Student: The target is a bacterial DUF2867 domain-containing protein, or possibly one domain of it. Its sequence is: MLLDELMPEYEFDEVHAICFSATPERALEAAKRATPGEMPLVRLLFAIRSLPARFAGKRGLPSAKTEPLYEQMLAFAFARLAEEPGREVVVGAIGQMWKVRGGIVPVIRDADEFVAFGENGFAKVAMNFSVEHRDGGAELRTETRIRTSDPSSRRNFERYWRVVKPGSAAVRRSWLGAARRRSERGV

The starting design is a 67-residue minibinder with two helices: GLSKEEEREEILEEYEEFYNFFARAEPEIMADFAENGDEDLEEFAEFFQEAFKAFKKAYKKFLEELE

Predicted starting complex, target first:
Amino acid sequence: MLLDELMPEYEFDEVHAICFSATPERALEAAKRATPGEMPLVRLLFAIRSLPARFAGKRGLPSAKTEPLYEQMLAFAFARLAEEPGREVVVGAIGQMWKVRGGIVPVIRDADEFVAFGENGFAKVAMNFSVEHRDGGAELRTETRIRTSDPSSRRNFERYWRVVKPGSAAVRRSWLGAARRRSERGV
Amino acid sequence: GLSKEEEREEILEEYEEFYNFFARAEPEIMADFAENGDEDLEEFAEFFQEAFKAFKKAYKKFLEELE
């Protein structure tokens, strides 16, 4: 996996998988094209959290429900780190997720910048979608790996993760479910 | 493809699962954050309570639209 090359060592993780009746290529494409409007839980959570974003001066996010969530992550804080077409995509971000206000989100453009970033006080997040052949279809997997820069950041992220991991899990399942529904609508 | 009714059923299951998570986790999370006293985590716990309140309201509205 490209994810293993980008973050072989990590302190926190989460893995989700779902089986598709579609081909691996269609499953991966569906994950990349799934929109918040197709993810009921994400749509609900986004409506709650998007109220402050409406003051951003960019007309809030009127396209948020109809634009792929994957592309929205790339536009916000995530960078495209690696891709093996039809098999795996990896994105990543760096930040201080445990801070409600004042958290720094370094600008990362590619894998080299992601790997080279070495400042204390941060967590690095890498997330993939990957596909494998299964009898009559495919298995789509998403794995998120997190590594922190120092013991203080590790403690802060651990407390944060305890709260958000179950919610993140629900969001990931909603994403995979939306991808499966999209891929099974035909054509 | 899934029918509109089948899609609606999947959505209900997702909402119920997430609601049950909030309902079980909230008292434990709040007790932990109050005990530890960390300012960043305390602010996050308050945010979590607001999110859960908003989720309950939206979920109730969704259930009403099914009628």

What is the site like?

Tutor: It is largely helical. Target residues such as Pro40, Leu41, Leu44, Val163 and Val164 offer nonpolar surface, a loop supplies Val100, and several arginines add positive charge. Every structure and binding outcome here is computed, not measured. We compare each variant with the incumbent, the best design so far.

Student: What happens with Asp40Asn and Tyr59Leu, both in the binder's second helix?

Tutor: Predicted affinity rises sharply, and this variant becomes the incumbent. Tyr59 has no consistent target contact, whereas Leu59 rests against target Leu44. Position 40 only grazes target Trp98 and Lys99 either way. Elsewhere, binder Glu14 gains a hydrogen bond to the backbone of target Leu41, while binder Glu10 loses its salt bridge to Arg180. The leucine pairing is a plausible cause, but neither substitution is isolated.

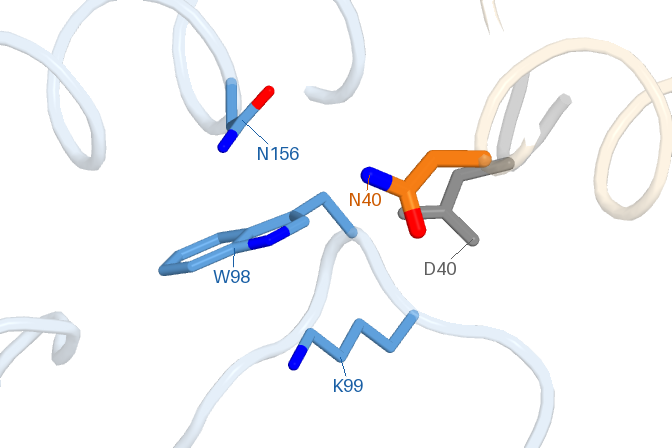
Asp40Asn near target Trp98, Lys99 and Asn156, with the old side chain gray, the new one orange and target residues blue. Throughout, dashed lines are the polar contacts of just the one model drawn; the discussion ignores those that don't recur across predictions.

Student: And Ile11Val, in the first helix?

Tutor: Predicted affinity is about level, so the incumbent stays. Both branched, nonpolar side chains lie against target Pro40, which suggests that isoleucine's extra carbon adds little.

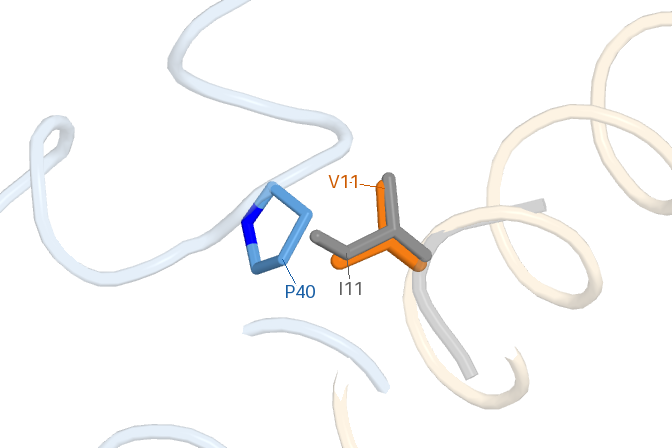
Ile11Val beside target Pro40.

Student: What about its neighbor, with Glu10Met?

Tutor: This is predicted to destabilize the complex greatly, and it is not kept. Glu10 only brushes target Arg181, and the variant has no reliable modeled position on the target. Methionine removes a negative charge near an arginine, but so faint a contact does not explain so large a fall.

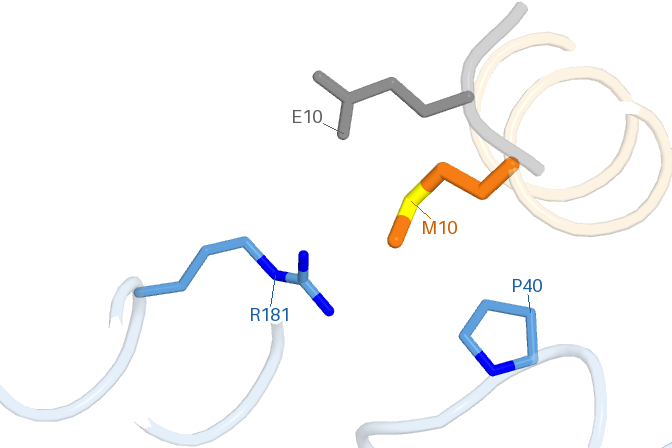
Glu10Met with target Pro40 and Arg181.

Student: How does Asn36Thr fare, in the loop between the binder's helices?

Tutor: It leaves predicted affinity essentially unchanged, and the incumbent holds. Each small polar side chain just skims target Arg159, so there seems to be little at stake.

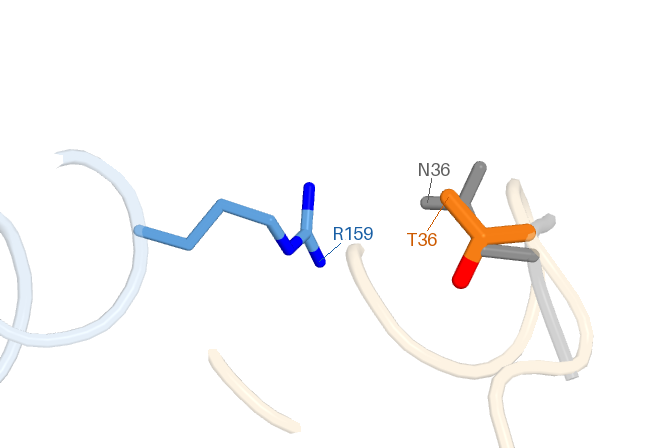
Asn36Thr beside target Arg159.

Student: What do Phe18Leu and Lys56Pro do together?

Tutor: Predicted affinity falls steeply, and both are discarded. In the incumbent's first helix, Phe18 nestles among target Leu41, Leu45, Gly167 and Ala170, while Lys56, in the second, has no lasting target contact. The variant cannot be placed with confidence. Leucine is smaller than phenylalanine, but proline lacks the backbone NH that a helix needs, so damage to the binder's own fold could suffice.

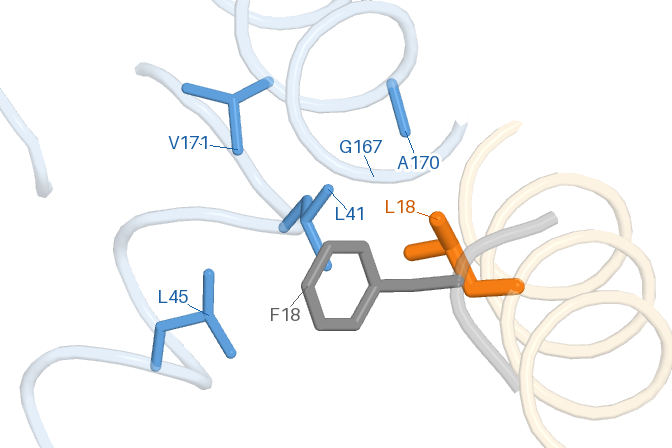
Phe18Leu, with the variant laid onto the earlier design's pose, among target Leu41, Leu45, Gly167 and Ala170.

Student: How about Gly1His with Glu14Ala?

Tutor: The pair is predicted to destabilize the complex severely and is dropped. Gly1, at the binder's tip, makes no regular target contact. Glu14, in the first helix, lies against target Pro40 and hydrogen-bonds to Ser174 and the Leu41 backbone. Alanine's side chain can form neither bond, making it the likelier culprit, though the variant's placement is too uncertain to confirm that.

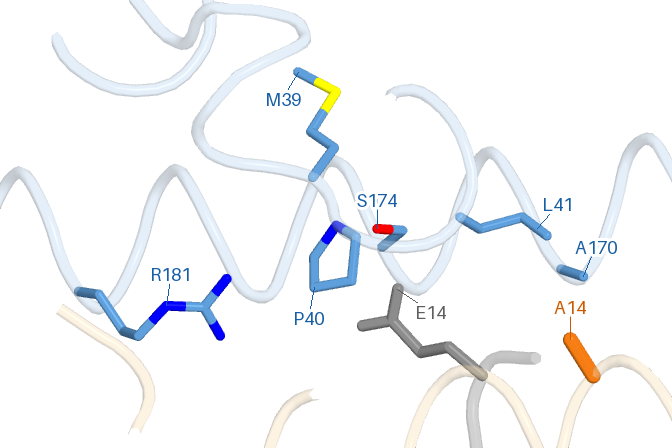
Glu14Ala with target Pro40, Leu41 and Ser174.

Student: And Phe47His with Leu59Gly, in the second helix?

Tutor: Predicted affinity falls a long way, so neither is adopted. Binder Phe47 leans on target Phe55 and Val100, and binder Leu59 on target Leu44. No dependable arrangement emerges for the variant. Histidine is more polar than phenylalanine, and glycine removes a side chain and tends to loosen helices, so either could be responsible.

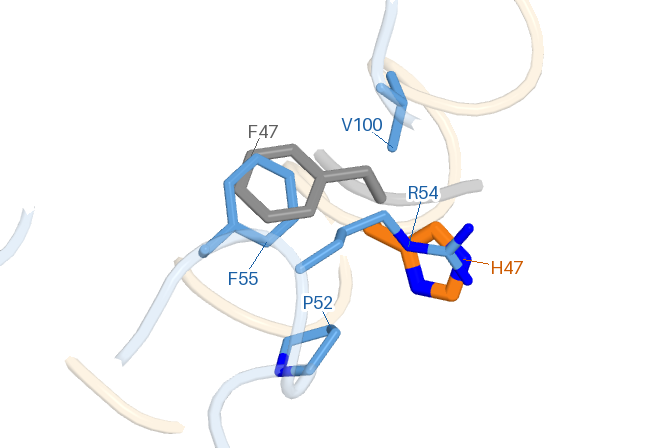
Phe47His near target Pro52, Arg54, Phe55 and Val100.

Student: What comes of the binder substitutions Leu41Val and Glu65Asp?

Tutor: They bring a large fall in predicted affinity and are set aside. Binder Leu41 sits against target Arg159, Glu65 only grazes target Arg43, and the variant's contacts are uncertain. Both substitutions shorten a side chain and suit the second helix less well, so lost reach or a weaker helix might contribute.

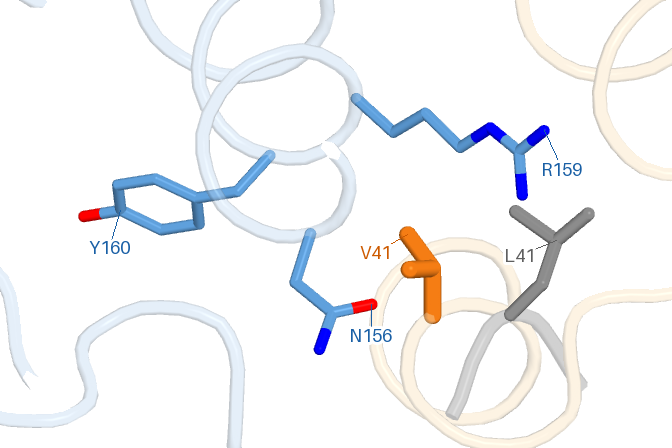
Binder Leu41Val near target Asn156, Arg159 and Tyr160.

Student: What if position 10 takes an aromatic ring, with Glu10Trp?

Tutor: That is predicted to destabilize the complex greatly, and the incumbent remains. As with methionine, the charge near target Arg181 disappears and no trustworthy binding arrangement results. Glutamate's marginal contact again leaves the size of the effect unexplained.

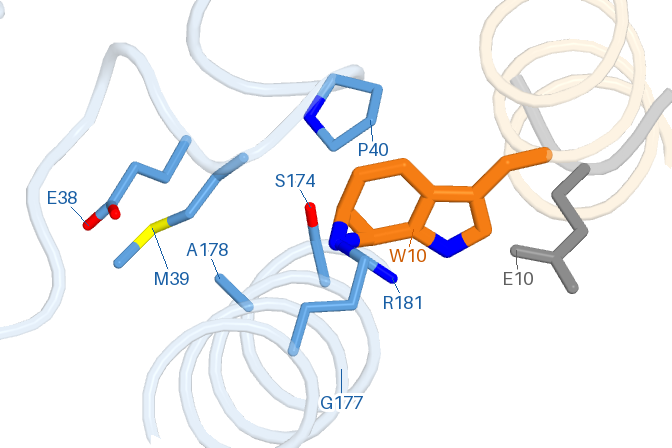
Glu10Trp near target Met39, Pro40, Ser174 and Arg181.

Student: And Phe47Ser with Leu59Tyr?

Tutor: Predicted affinity falls sharply, and the pair is not retained. Serine is too small and polar to replace the ring against target Phe55 and Val100. Position 59 gives up the leucine touching target Leu44 and returns to its starting tyrosine. Both could cost nonpolar contact, but the variant's position is unresolved and their effects cannot be separated.

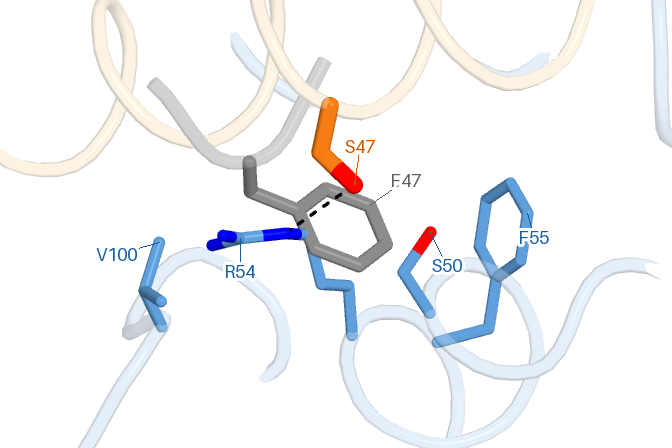
Phe47Ser near target Ser50, Arg54, Phe55 and Val100.

Student: What about Glu43Tyr with Phe47Val?

Tutor: This variant is predicted to destabilize the complex strongly and is also left behind. Binder Glu43 touches target Val100 and forms a salt bridge with Arg101, which neutral tyrosine cannot do. Valine offers less surface than phenylalanine. There is no credible placement to inspect. Losing Phe47 is common to three steep falls, which suggests that it matters, although it never changes alone.

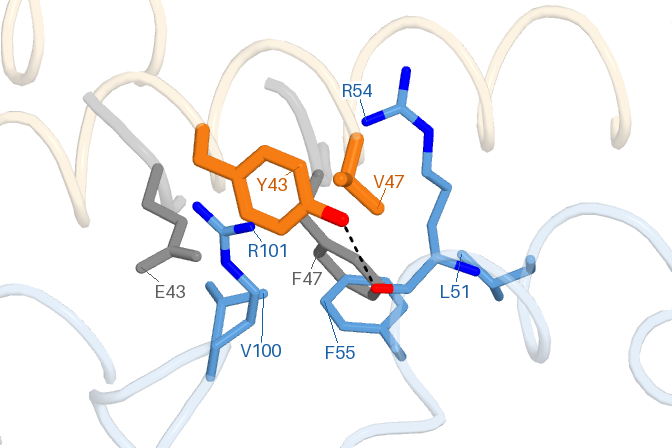
Glu43Tyr and Phe47Val near target Arg54, Phe55, Val100 and Arg101.

Student: How do Glu28Lys and Glu43Asp turn out?

Tutor: Predicted affinity rises, making this the new incumbent. In the first helix, Glu28 brushes target Arg162, whereas Lys28 has no persistent contact. The shorter Asp43 keeps its negative charge but only skims target Phe55, Val100 and Arg101, without the earlier salt bridge. These thinner contacts do not explain the gain, and neither substitution can take the credit alone.

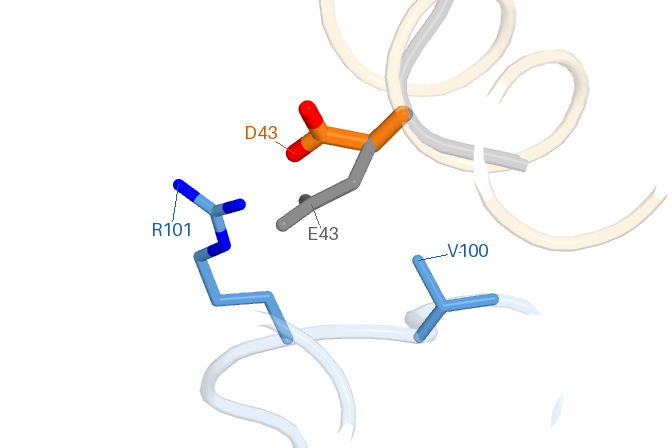
Glu43Asp beside target Val100 and Arg101.

Student: What does Asp32Leu do, late in the first helix?

Tutor: It is predicted to stabilize the complex and joins the incumbent. Asp32 hardly reaches target Arg162, while Leu32 settles against both Arg159 and Arg162. Binder Lys28 also meets target Val163, and the backbone of binder Asn36 gains a hydrogen bond to Arg159. Arginine has a hydrocarbon stretch below its charged tip, which probably suits leucine. Leucine also favors helices more than aspartate does.

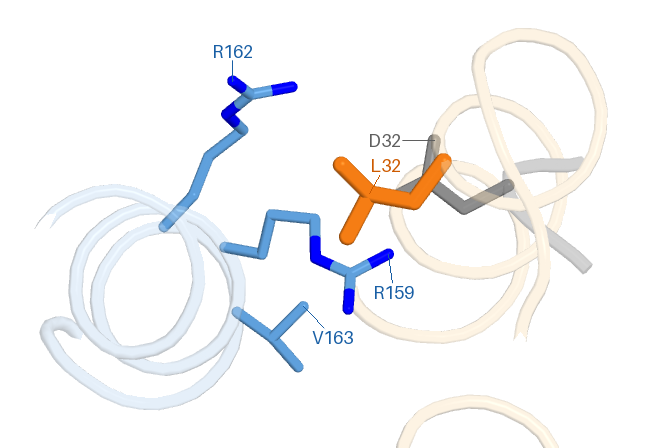
Asp32Leu with target Arg159, Arg162 and Val163.

Student: And Ala54Leu, in the second helix?

Tutor: Predicted affinity falls, so alanine stays. Ala54 lightly touches the target loop at Ile48, Ser50 and Leu51. Leu54 makes fuller contact with Ile48 and Leu51, binder Phe47 also reaches Leu51, and binder Glu10 gains a salt bridge to target Arg180. Those additions do not account for the fall, though the larger side chain may crowd the loop.

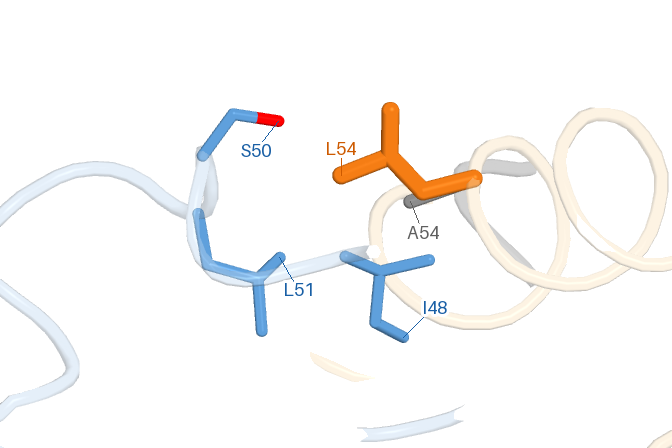
Ala54Leu beside target Ile48, Ser50 and Leu51.

Student: What does Asn36Thr do in the present incumbent?

Tutor: Predicted affinity again holds roughly steady, and asparagine stays. Thr36 rests against target Arg159 in place of the backbone hydrogen bond. Binder Asp43 and Phe44 gain contact with target Val100 and Trp98 respectively, while binder Lys28 and Phe44 lose Val163, and Leu32 loses Arg159. The gains and losses appear to cancel.

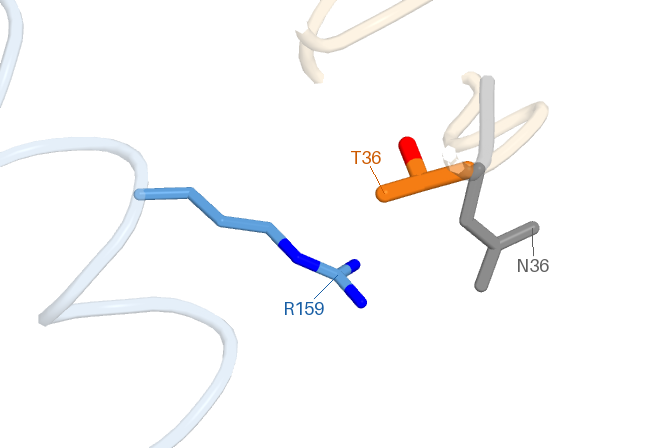
Asn36Thr next to target Arg159.

Student: And Glu10Met combined with Phe18Leu?

Tutor: Predicted affinity is about the same, so the incumbent is retained. Glu10, which by now forms a salt bridge with target Arg181, gives way to a methionine lying against Pro40 and Arg181. Leu18 keeps target Leu41 and Leu45, trading Gly167 and Ala170 for Leu44. This makes proline the likelier cause of the earlier fall with Phe18Leu, although the surrounding sequence differs. It also shows that Glu10 is not always required.

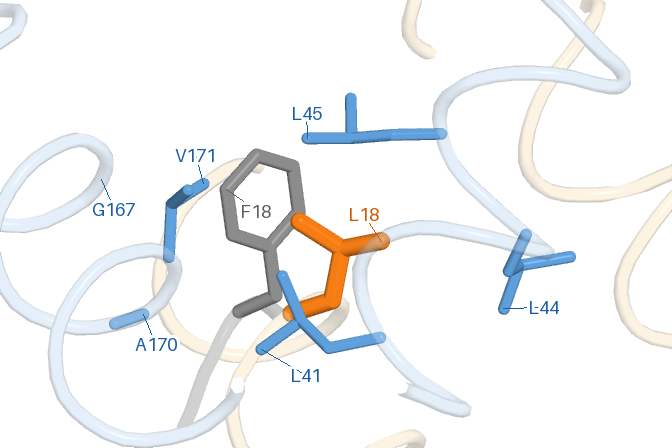
Phe18Leu among target Leu41, Leu44, Leu45, Gly167 and Ala170.

Student: Which design is best overall?

Tutor: The one carrying Glu28Lys, Asp32Leu, Asp40Asn, Glu43Asp and Tyr59Leu. Its predicted affinity is far above the starting design's, and its interface is modeled with confidence. Its sequence is: GLSKEEEREEILEEYEEFYNFFARAEPKIMALFAENGDENLEDFAEFFQEAFKAFKKALKKFLEELE

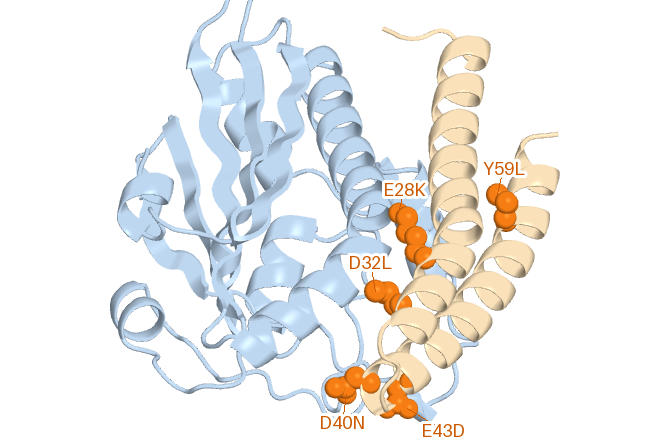
The final complex, with the target pale blue, the binder pale orange and side chains that differ from the start as orange spheres.

Student: So what does this target want from a binder?

Tutor: The predictions favor broad nonpolar contact from both helices. Binder Phe18, Phe55 and Leu59 cover the target's Leu41, Leu44 and Leu45 patch. Binder Phe21 and Phe44 meet target Val164, and Phe47 meets target Phe55 and Val100. Leucine at binder position 32, against target Arg159 and Arg162, is the one gain isolated by a single substitution. Position 11 accepts valine, and position 18 can accept leucine, at least alongside Met10.

Polar groups complete the interface. Binder Glu14 hydrogen-bonds to target Ser174 and the Leu41 backbone. In the final model, binder Glu10 pairs with target Arg181, Glu17 with Arg173, Glu35 with Arg162, Asp38 with Arg159, and Asp43 and Glu46 with Arg101.

The predictions favor keeping alanine over leucine at position 54 and treating position 10 cautiously, since its tolerance depends on context. On the less certain evidence of paired substitutions, they also favor keeping Glu14, Phe47 and Leu59, and avoiding proline or glycine within the second helix.